The target is 3-hydroxyacyl-[acyl-carrier-protein] dehydratase FabZ.

Target sequence: MDIREIQAALPHRYPMLLVDRVLEVSDDHIVAIKNVTINEPFFNGHFPHYPVMPGVLIMEALAQTAGVLELSKEENKGKLVFYAGMDKVKFKKQVVPGDQLVMTATFIKRRGTIAVVEARAEVDGKLAASGTLTFACGQ

Starting binder sequence: SERAREIVRRMRRYLEEYIRGEGLDIEIESIEVEEDGEYIRIRAVFRARDGDRVYRAPLSFRPSKDAEEELRDIAIFFAEHAHQRMLLLIEASR

Co-folded model of the target and the binder:
Amino acid sequence: MDIREIQAALPHRYPMLLVDRVLEVSDDHIVAIKNVTINEPFFNGHFPHYPVMPGVLIMEALAQTAGVLELSKEENKGKLVFYAGMDKVKFKKQVVPGDQLVMTATFIKRRGTIAVVEARAEVDGKLAASGTLTFACGQ
Amino acid sequence: SERAREIVRRMRRYLEEYIRGEGLDIEIESIEVEEDGEYIRIRAVFRARDGDRVYRAPLSFRPSKDAEEELRDIAIFFAEHAHQRMLLLIEASR
Repeated sequence: MDIREIQAALPHRYPMLLVDRVLEVSDDHIVAIKNVTINEPFFNGHFPHYPVMPGVLIMEALAQTAGVLELSKEENKGKLVFYAGMDKVKFKKQVVPGDQLVMTATFIKRRGTIAVVEARAEVDGKLAASGTLTFACGQ
Repeated sequence: SERAREIVRRMRRYLEEYIRGEGLDIEIESIEVEEDGEYIRIRAVFRARDGDRVYRAPLSFRPSKDAEEELRDIAIFFAEHAHQRMLLLIEASR
């Protein structure tokens, strides 16, 4: 799934779209990437002499990765899907310019208007961030 | 606890600074912090008005306790998500 297909699924645009390509997708599982470059706007002020991607934005990229899967489904066409919460969030390896985030999201429960997703982001096979995401529809 | 109250004060300060600085049309309704084992849970509720309608965006983030140095970033994340949710809800209701 290329960037044009991602943009058809997600409403996010520059500078808040944080998913470059989808590598794998199934009914409940998605693997995507983001290339982190020196030109990312979130390095402005974070930090002037030590560019490091904010951990919370790594979690946002994971949420968008899960969103690509859910919002590309025909049954969800025209629905509003919102982030409701992130649980058990861990920040590990720092992410810097030149890194590629490999993002994995697995849907473990869909119940009524709630979806629960386990997600992780890795750089060079090492954990950068992880957590459990909760999405709500129509709230 | 005193730690939870301190985190609430810091979160409110960071949120107020960011909302004012970016001109976001949202208000903080509540901020709650709860310590939960190796994690802290941060909950905030935001409010926005469009005419007679009031919209609320409850958000939760439960990082490990060592993420306290990330509080400014968490506040920005909350404000941006709350703002985006309000824009979408208002547009959908018009």

The structures are computed models, and each edit's effect was inferred by comparing how a structure prediction model scored the interface with and without it; nothing here was measured.

The first design made two edits to the starting binder, S60G on strand 3 and R85E on helix 2. Together they were predicted to be strongly damaging, so the starting binder remained the reference. Ser60 had paired through its backbone with the target's Tyr83, Ala84 and Met86; Gly60 kept only the Met86 pairing. Position 85 still packed on the target's Phe82 despite its reversed charge. The binder's Arg41 also lost its salt bridge with Asp87. The weakened strand pairing probably mattered, but neither edit was isolated.

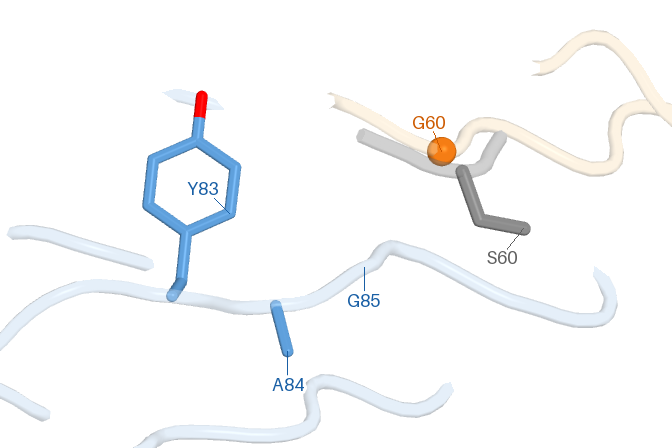
Close-up of S60G near the target's Tyr83, Ala84 and Gly85, with the old side chain in gray, the new one in orange and the target's residues in blue. These views use one predicted model apiece and draw its polar contacts as dashes; the description keeps to bonds found in a majority of the models.

The next design joined R85Q and L88H, both on helix 2. The pair was predicted to be harmless, coming out level with the reference, which stayed in place. Gln85 kept the packing on the target's Phe82 that Arg85 had provided. His88 also covered Phe82 and added contact with Leu80, while the neighbouring Leu89 of the binder let go of Phe82. A plausible reading is that this patch accepts a polar side chain if it still covers Phe82.

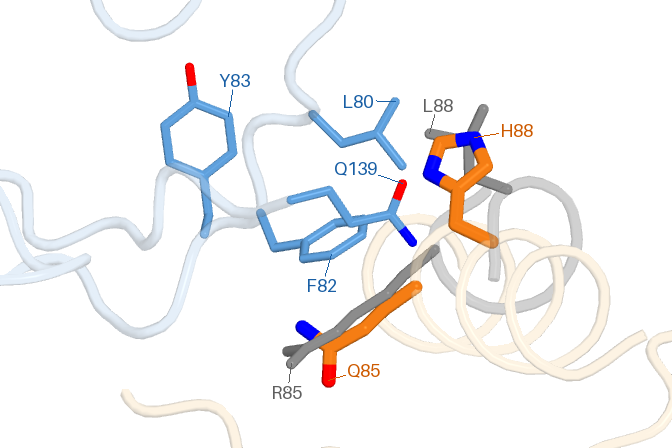
Close-up of R85Q and L88H, with the target's Leu80, Phe82, Tyr83 and Gln139.

R62E, on strand 3, was then paired with A92E, near the end of helix 2. This design came out ahead in the prediction and became the new reference, carrying Glu62 and Glu92 forward. Position 62 kept its backbone pairing with the target's Met86, Lys88 and Val89. Glu62 placed a negative charge close to Asp87, which is normally unfavourable, but its side chain also hydrogen-bonded to the backbone of Lys88. At position 92, alanine had made only slight contact with Leu80, whereas glutamate packed against it. The longer side chain may have helped there, though the gain cannot be assigned to either edit.

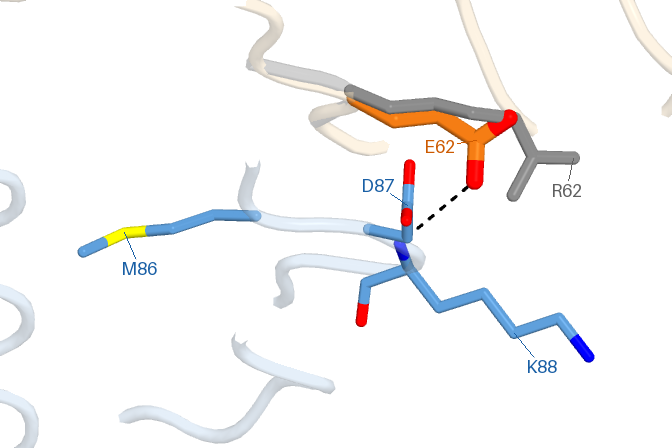
Close-up of R62E, with the target's Met86, Asp87 and Lys88.

P63F and S64G altered two neighbours in the loop that follows strand 3. The design was predicted to be harmful by a wide margin, and the reference did not change. Position 63 only grazed the target's Val89, with proline or with phenylalanine, and Gly64 preserved Ser64's backbone pairing with Val89. The visible losses lay nearby: the binder's Phe61 came away from Phe91, and its Asp73 from Val56. Both edits replace a residue with one that constrains the backbone less, which may have unsettled the loop, but the contacts do not separate their effects.

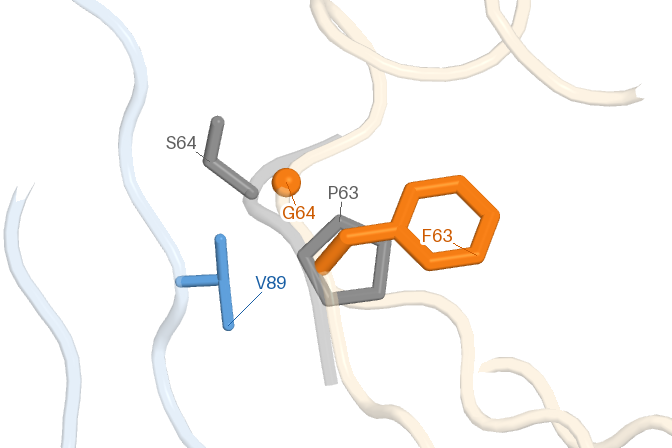
Close-up of S64G and P63F, with the target's Val89.

The following design combined F61A on strand 3 with R85Y on helix 2. A large predicted loss resulted, and the reference was kept. Phe61 had packed on the target's Val56, Met86, Val89 and Phe91, while Arg85 had covered Phe82 and hydrogen-bonded to the backbone of Tyr83. The model gave no reliable placement for the edited binder, so no new contacts can be read. Alanine is far too small to fill the space of a phenylalanine, which is a likely contributor, but R85Y was not tested separately.

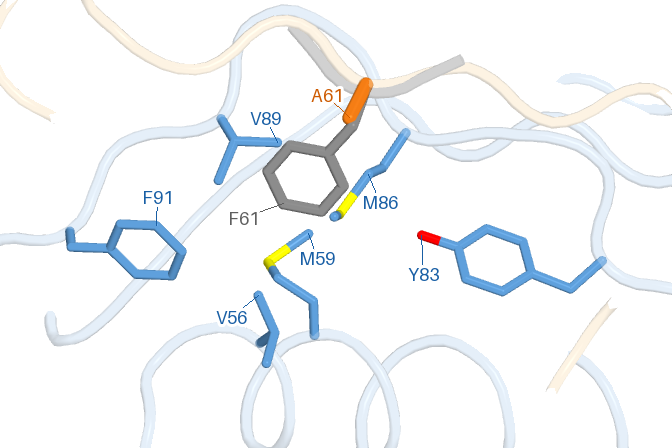
Close-up of F61A, with the target's Val56, Met59, Tyr83, Met86, Val89 and Phe91.

L59G, on strand 3, came together with D73E, on helix 2. The pair fell far behind in the prediction, and the reference stood. Leu59 had packed on the target's Tyr83; Asp73 had hydrogen-bonded to His46 and packed on Val56. With both edits present, the binder could not be positioned with confidence. Glycine has no side chain to lay against Tyr83, so some loss there would be expected. Glutamate keeps the charge of aspartate but is longer, and its share of the damage is unknown.

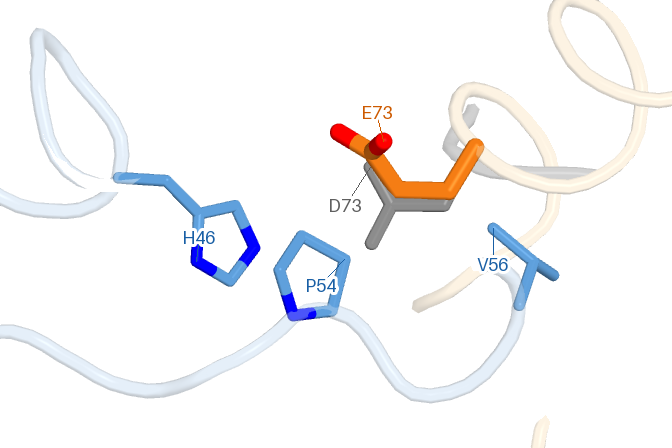
Close-up of D73E, with the target's His46, Pro54 and Val56.

Y39H on strand 2 and F78L on helix 2 were tried next. They were predicted to be severely damaging as a pair, leaving the reference as it was. Tyr39 had lain against the target's Lys88 and Lys90, while Phe78 had only brushed Tyr83. No dependable pose emerged for the new version. Histidine offers a smaller ring than tyrosine, so weaker cover over the two lysines is one possible cause, but the slight contact at position 78 does not exclude an effect of F78L.

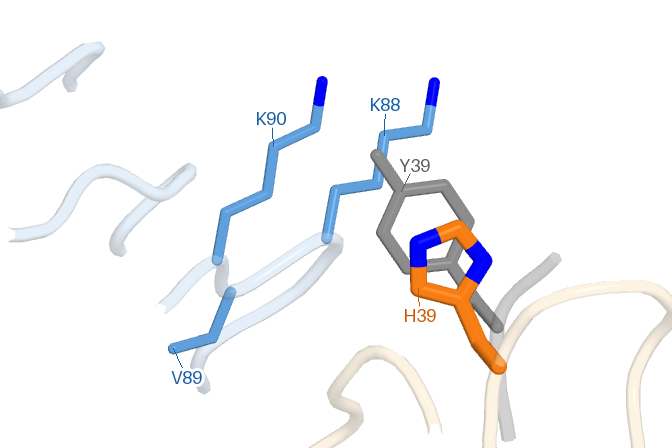
Close-up of Y39H, with the target's Lys88, Val89 and Lys90.

In the next design, L59K on strand 3 was joined by F78M on helix 2. It showed a predicted gain and became the reference, adding Lys59 and Met78 to Glu62 and Glu92. Lys59 still packed on the target's Tyr83, as Leu59 had, and its side chain also hydrogen-bonded to that residue's backbone. Met78 touched Tyr83 as lightly as Phe78 had. The binder's Ala67 gained packing on Phe91, although Arg85 lost a hydrogen bond to the Tyr83 backbone and Leu89 lost Phe82. Lysine's long chain with a polar end may suit position 59, but F78M could also have contributed.

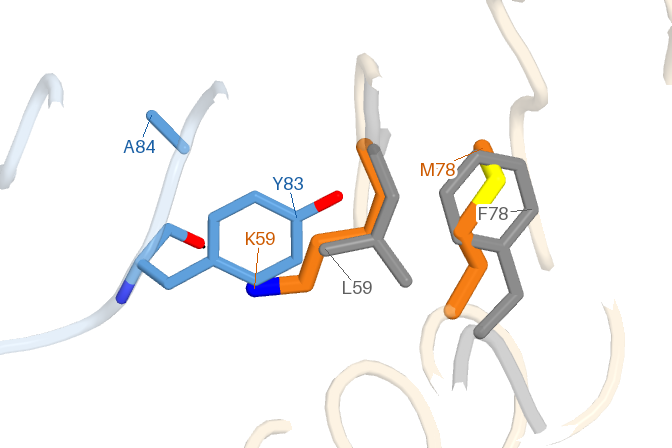
Close-up of L59K and F78M, with the target's Tyr83 and Ala84.

P63V in the loop after strand 3 and Q84A on helix 2 made up the following design. It came out far behind in the prediction, so the reference was retained. Pro63 had only skimmed the target's Val89, and Gln84 had made no lasting contact with the target at all. The edited binder had no trustworthy placement. These sparse contacts do not explain so large an effect; it may have arisen within the binder itself.

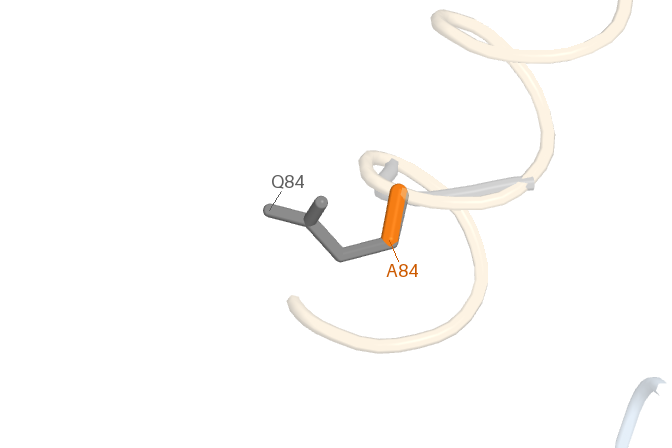
Close-up of Q84A, with the variant laid onto the earlier design's pose and no target residue close enough to be drawn.

E62R, restoring the starting residue on strand 3, was combined with R85Q on helix 2. The design was predicted to be tolerated, with no meaningful change, and the reference remained. Arg62 kept the backbone pairing with the target's Met86, Lys88 and Val89 and formed a salt bridge with Asp87, while giving up Glu62's side-chain bond to the Lys88 backbone. Gln85 still packed on Phe82, and the binder's Leu89 regained contact there. One attraction may simply have replaced another at position 62.

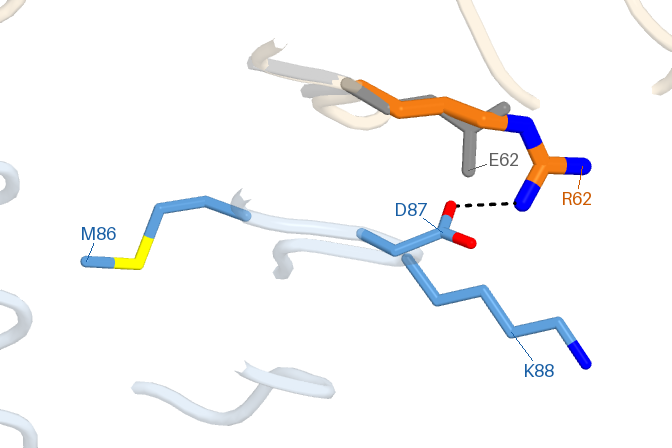
Close-up of E62R, with the target's Met86, Asp87 and Lys88.

The same E62R edit then appeared with D73N on helix 2. This time the predicted loss was large, and the reference held. Arg62 no longer had any steady contact with the target. Asn73 hydrogen-bonded to His46 but lost Asp73's packing on Val56. Elsewhere, the binder's Tyr39 came off Lys90 and Ser60 lost its pairing with Ala84. Since E62R had been harmless beside R85Q, suspicion falls on D73N, which removes a negative charge, or on the combination.

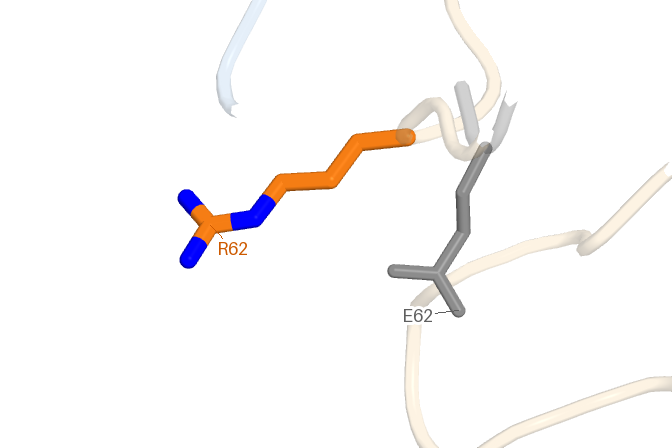
Close-up of E62R, with the old binder laid onto the new pose and no target residue close enough to be drawn.

A67I, in the loop leading to helix 2, was paired with M78V on the helix. The two were predicted to be very damaging, and the reference was unchanged. Ala67 had packed on the target's Phe91, while Met78 had made only marginal contact with Tyr83. The model found no convincing placement for the new binder. Isoleucine is much bulkier than alanine and may have crowded Phe91, but that remains an inference because M78V was present too.

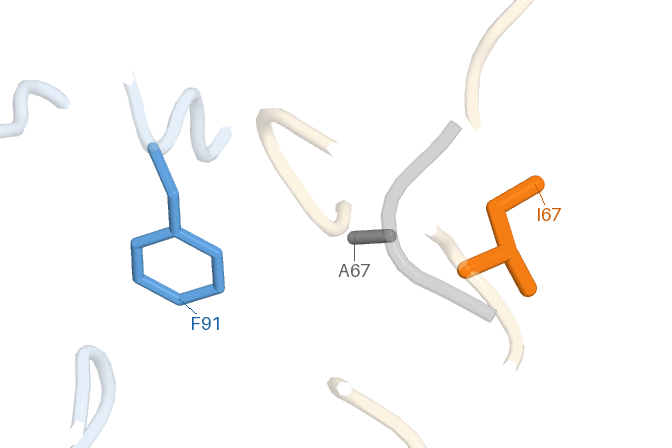
Close-up of A67I, with the variant laid onto the earlier design's pose and the target's Phe91.

S60I on strand 3 and D73M on helix 2 followed. This design suffered a large predicted loss and did not displace the reference. Ser60 had paired through its backbone with the target's Tyr83, Ala84 and Met86, and Asp73 had packed on Val56. Neither replacement could be placed reliably. The edits exchanged a small polar residue and a charged one for larger, greasy side chains, a change in character that may have been unwelcome at one site or both.

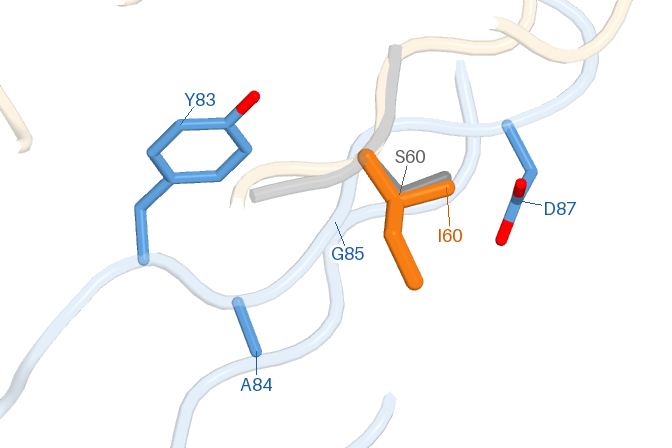
Close-up of S60I, with the variant laid onto the earlier design's pose and the target's Tyr83, Ala84, Gly85 and Asp87.

Y39V on strand 2 was tested alongside L88I on helix 2. Again the prediction put the design far behind, and the reference was kept. Tyr39 had covered the target's Lys88 and Lys90; Leu88 had packed on Leu80 and Phe82. The edited binder's pose was too uncertain to show what replaced those contacts. Valine has neither tyrosine's ring nor its reach, which could explain part of the loss. L88I is a milder change, but its effect was not isolated.

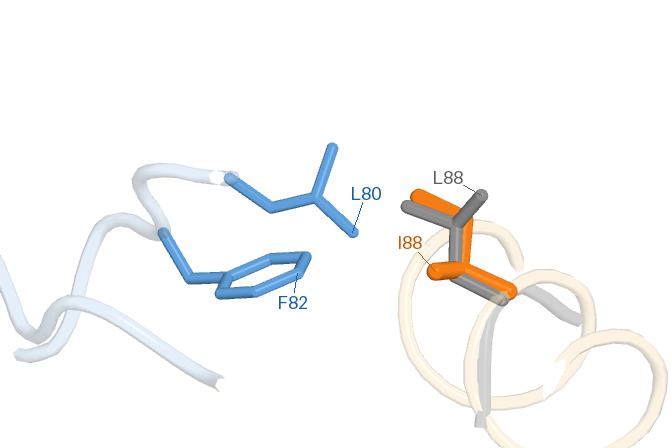
Close-up of L88I, with the variant laid onto the earlier design's pose and the target's Leu80 and Phe82.

The next design carried L15M on helix 1 and S60T on strand 3. It was predicted to be harmful to a large degree, and the reference stayed. Position 15 had no steady contact with the target before or after. Thr60, however, lost all of Ser60's backbone pairing and merely grazed Asp87. The binder's Arg41 lost its salt bridge with Asp87, and Phe77 lost its packing on Glu60. The disrupted strand is the likelier source of the loss, though the contacts do not say why threonine would cause it.

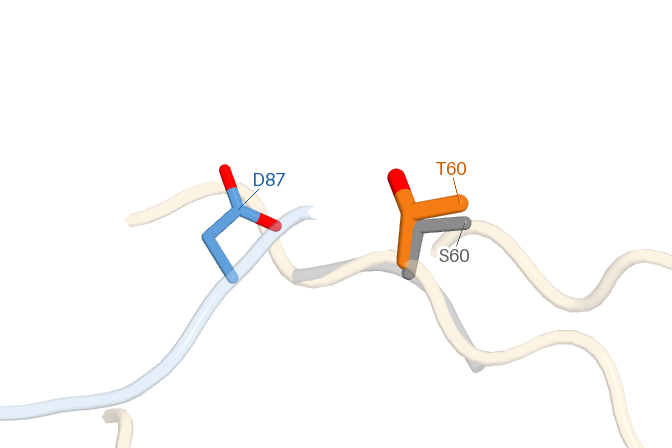
Close-up of S60T, with the old binder laid onto the new pose and the target's Asp87.

K59V on strand 3 was joined with M78F, which restored the starting residue on helix 2. The result was a large predicted loss, with no change of reference. Val59 still packed on the target's Tyr83 but lost the side-chain hydrogen bond to its backbone. Phe78 made the same faint contact as Met78. The binder's Phe61 gained Met59, while Ser60 lost its pairing with Ala84. Valine is shorter than lysine and lacks a polar end, which may account for some of the damage.

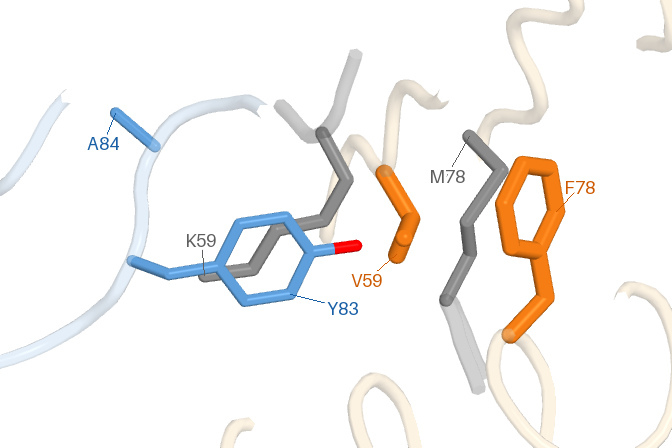
Close-up of K59V and M78F, with the target's Tyr83 and Ala84.

K59F on strand 3 and H81I on helix 2 were then introduced together. They were predicted to be highly damaging, and the reference survived. Phe59 left Tyr83 and packed on the target's Val56, Met86, Val89 and Phe91, the same group Phe61 had covered. The binder's Phe61 lost Val56, Ser60 lost its bond to Tyr83, and Ala67 lost Phe91. Ile81 kept packing on Tyr83 but could not replace His81's hydrogen bond to Glu60. A second greasy ring probably competed with Phe61, although H81I may have added to the harm.

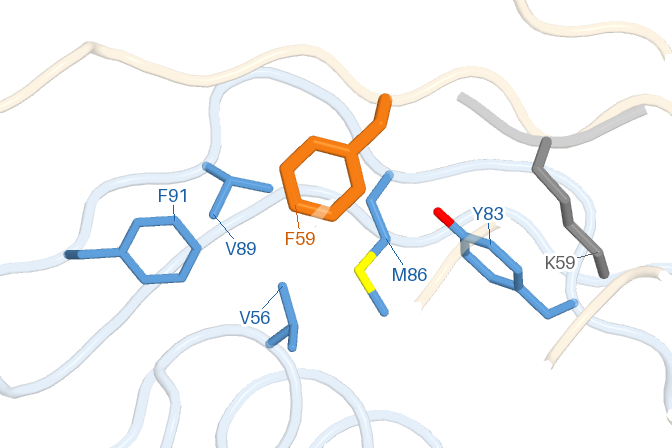
Close-up of K59F, with the old binder laid onto the new pose and the target's Val56, Tyr83, Met86, Val89 and Phe91.

S60A on strand 3 was combined with P63M in the following loop. The design came out behind in the prediction, by a plain rather than a large margin, and the reference remained. Ala60 paired only with the target's Met86, losing Tyr83 and Ala84. Met63 packed on Val89 more firmly than Pro63 had, but the binder's Phe61 lost both Val56 and Phe91. The extra contact at position 63 apparently did not make up for those losses, whichever edit caused them.

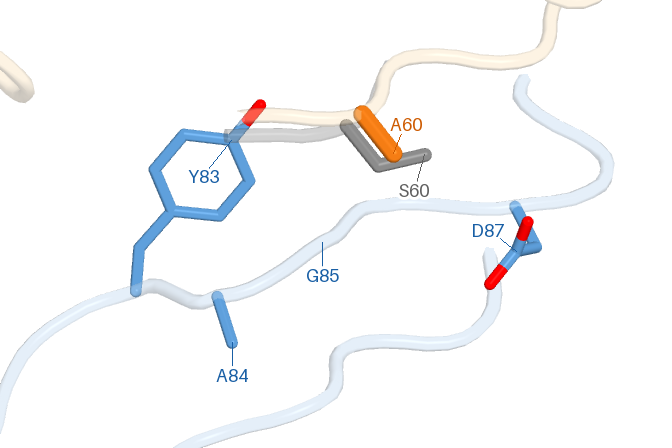
Close-up of S60A, with the target's Tyr83, Ala84, Gly85 and Asp87.

E62T on strand 3 and F77L on helix 2 formed the next design. It was predicted to be severely harmful, and the reference was not replaced. Thr62 kept the strand's backbone pairing and hydrogen-bonded to Asp87, but lost the side-chain bond to the Lys88 backbone. Leu77 packed only on Met86, whereas Phe77 had also reached Val56, Glu60 and Tyr83. The binder's Lys59 lost its packing on Tyr83 as well. Leucine's smaller, non-aromatic side chain probably left part of this surface uncovered, though E62T was not isolated.

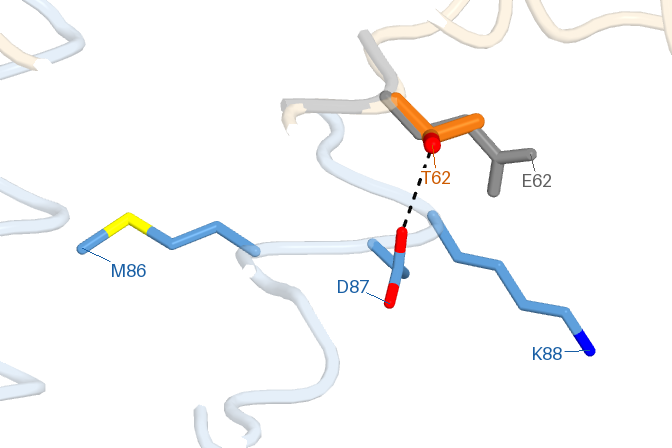
Close-up of E62T, with the target's Met86, Asp87 and Lys88.

That was the last design tried. The best overall was the one that introduced L59K and F78M on top of R62E and A92E, with a large predicted gain over the starting binder.

Best binder sequence: SERAREIVRRMRRYLEEYIRGEGLDIEIESIEVEEDGEYIRIRAVFRARDGDRVYRAPKSFEPSKDAEEELRDIAIFMAEHAHQRMLLLIEESR

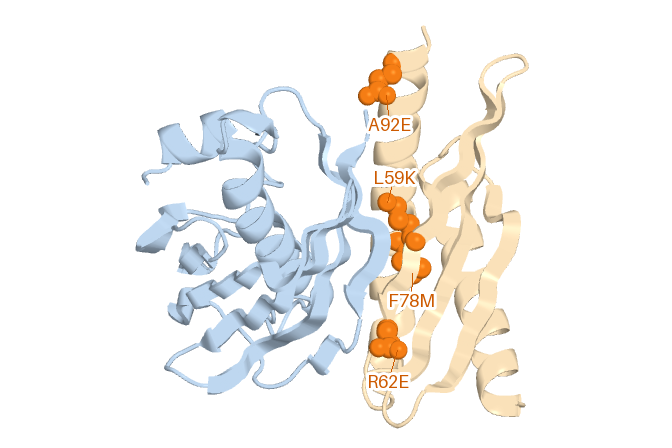
The whole final complex, with the target in pale blue, the binder in pale orange and the side chains that differ from the start shown as orange spheres.

For this target, the predictions favor a binder strand that pairs cleanly with the stretch from Tyr83 to Val89. Ser60 is central to that pairing: glycine, alanine, threonine and isoleucine all came out behind, each beside another edit. Keep Phe61 as a large aromatic over Val56, Met86, Val89 and Phe91; alanine was part of a design with no reliable pose. At position 59, favor a long side chain with a polar end that can cover Tyr83 and bond to its backbone. Lysine was in the best design, while glycine, valine and phenylalanine all accompanied large losses.

On helix 2, Phe77 offers broad aromatic cover and His81 a bond to Glu60. Their replacements accompanied large losses, so keeping them is the cautious choice. Aspartate is also favored at position 73, since glutamate, asparagine and methionine all belonged to failing pairs. Keep Tyr39 over the two lysines and small Ala67 beside Phe91, with the same caution about paired edits.

There is more freedom around Phe82. Glutamine at position 85 was harmless twice, and histidine at position 88 once, but this does not extend to every substitution. Position 62 tolerated either charge when its backbone pairing held, so the benefit of R62E remains uncertain, as does that of A92E. Avoid casual changes to Pro63: phenylalanine, valine and methionine all came in losing designs, even though proline itself barely meets the target. Position 78 remains unresolved, because every edit there had a partner.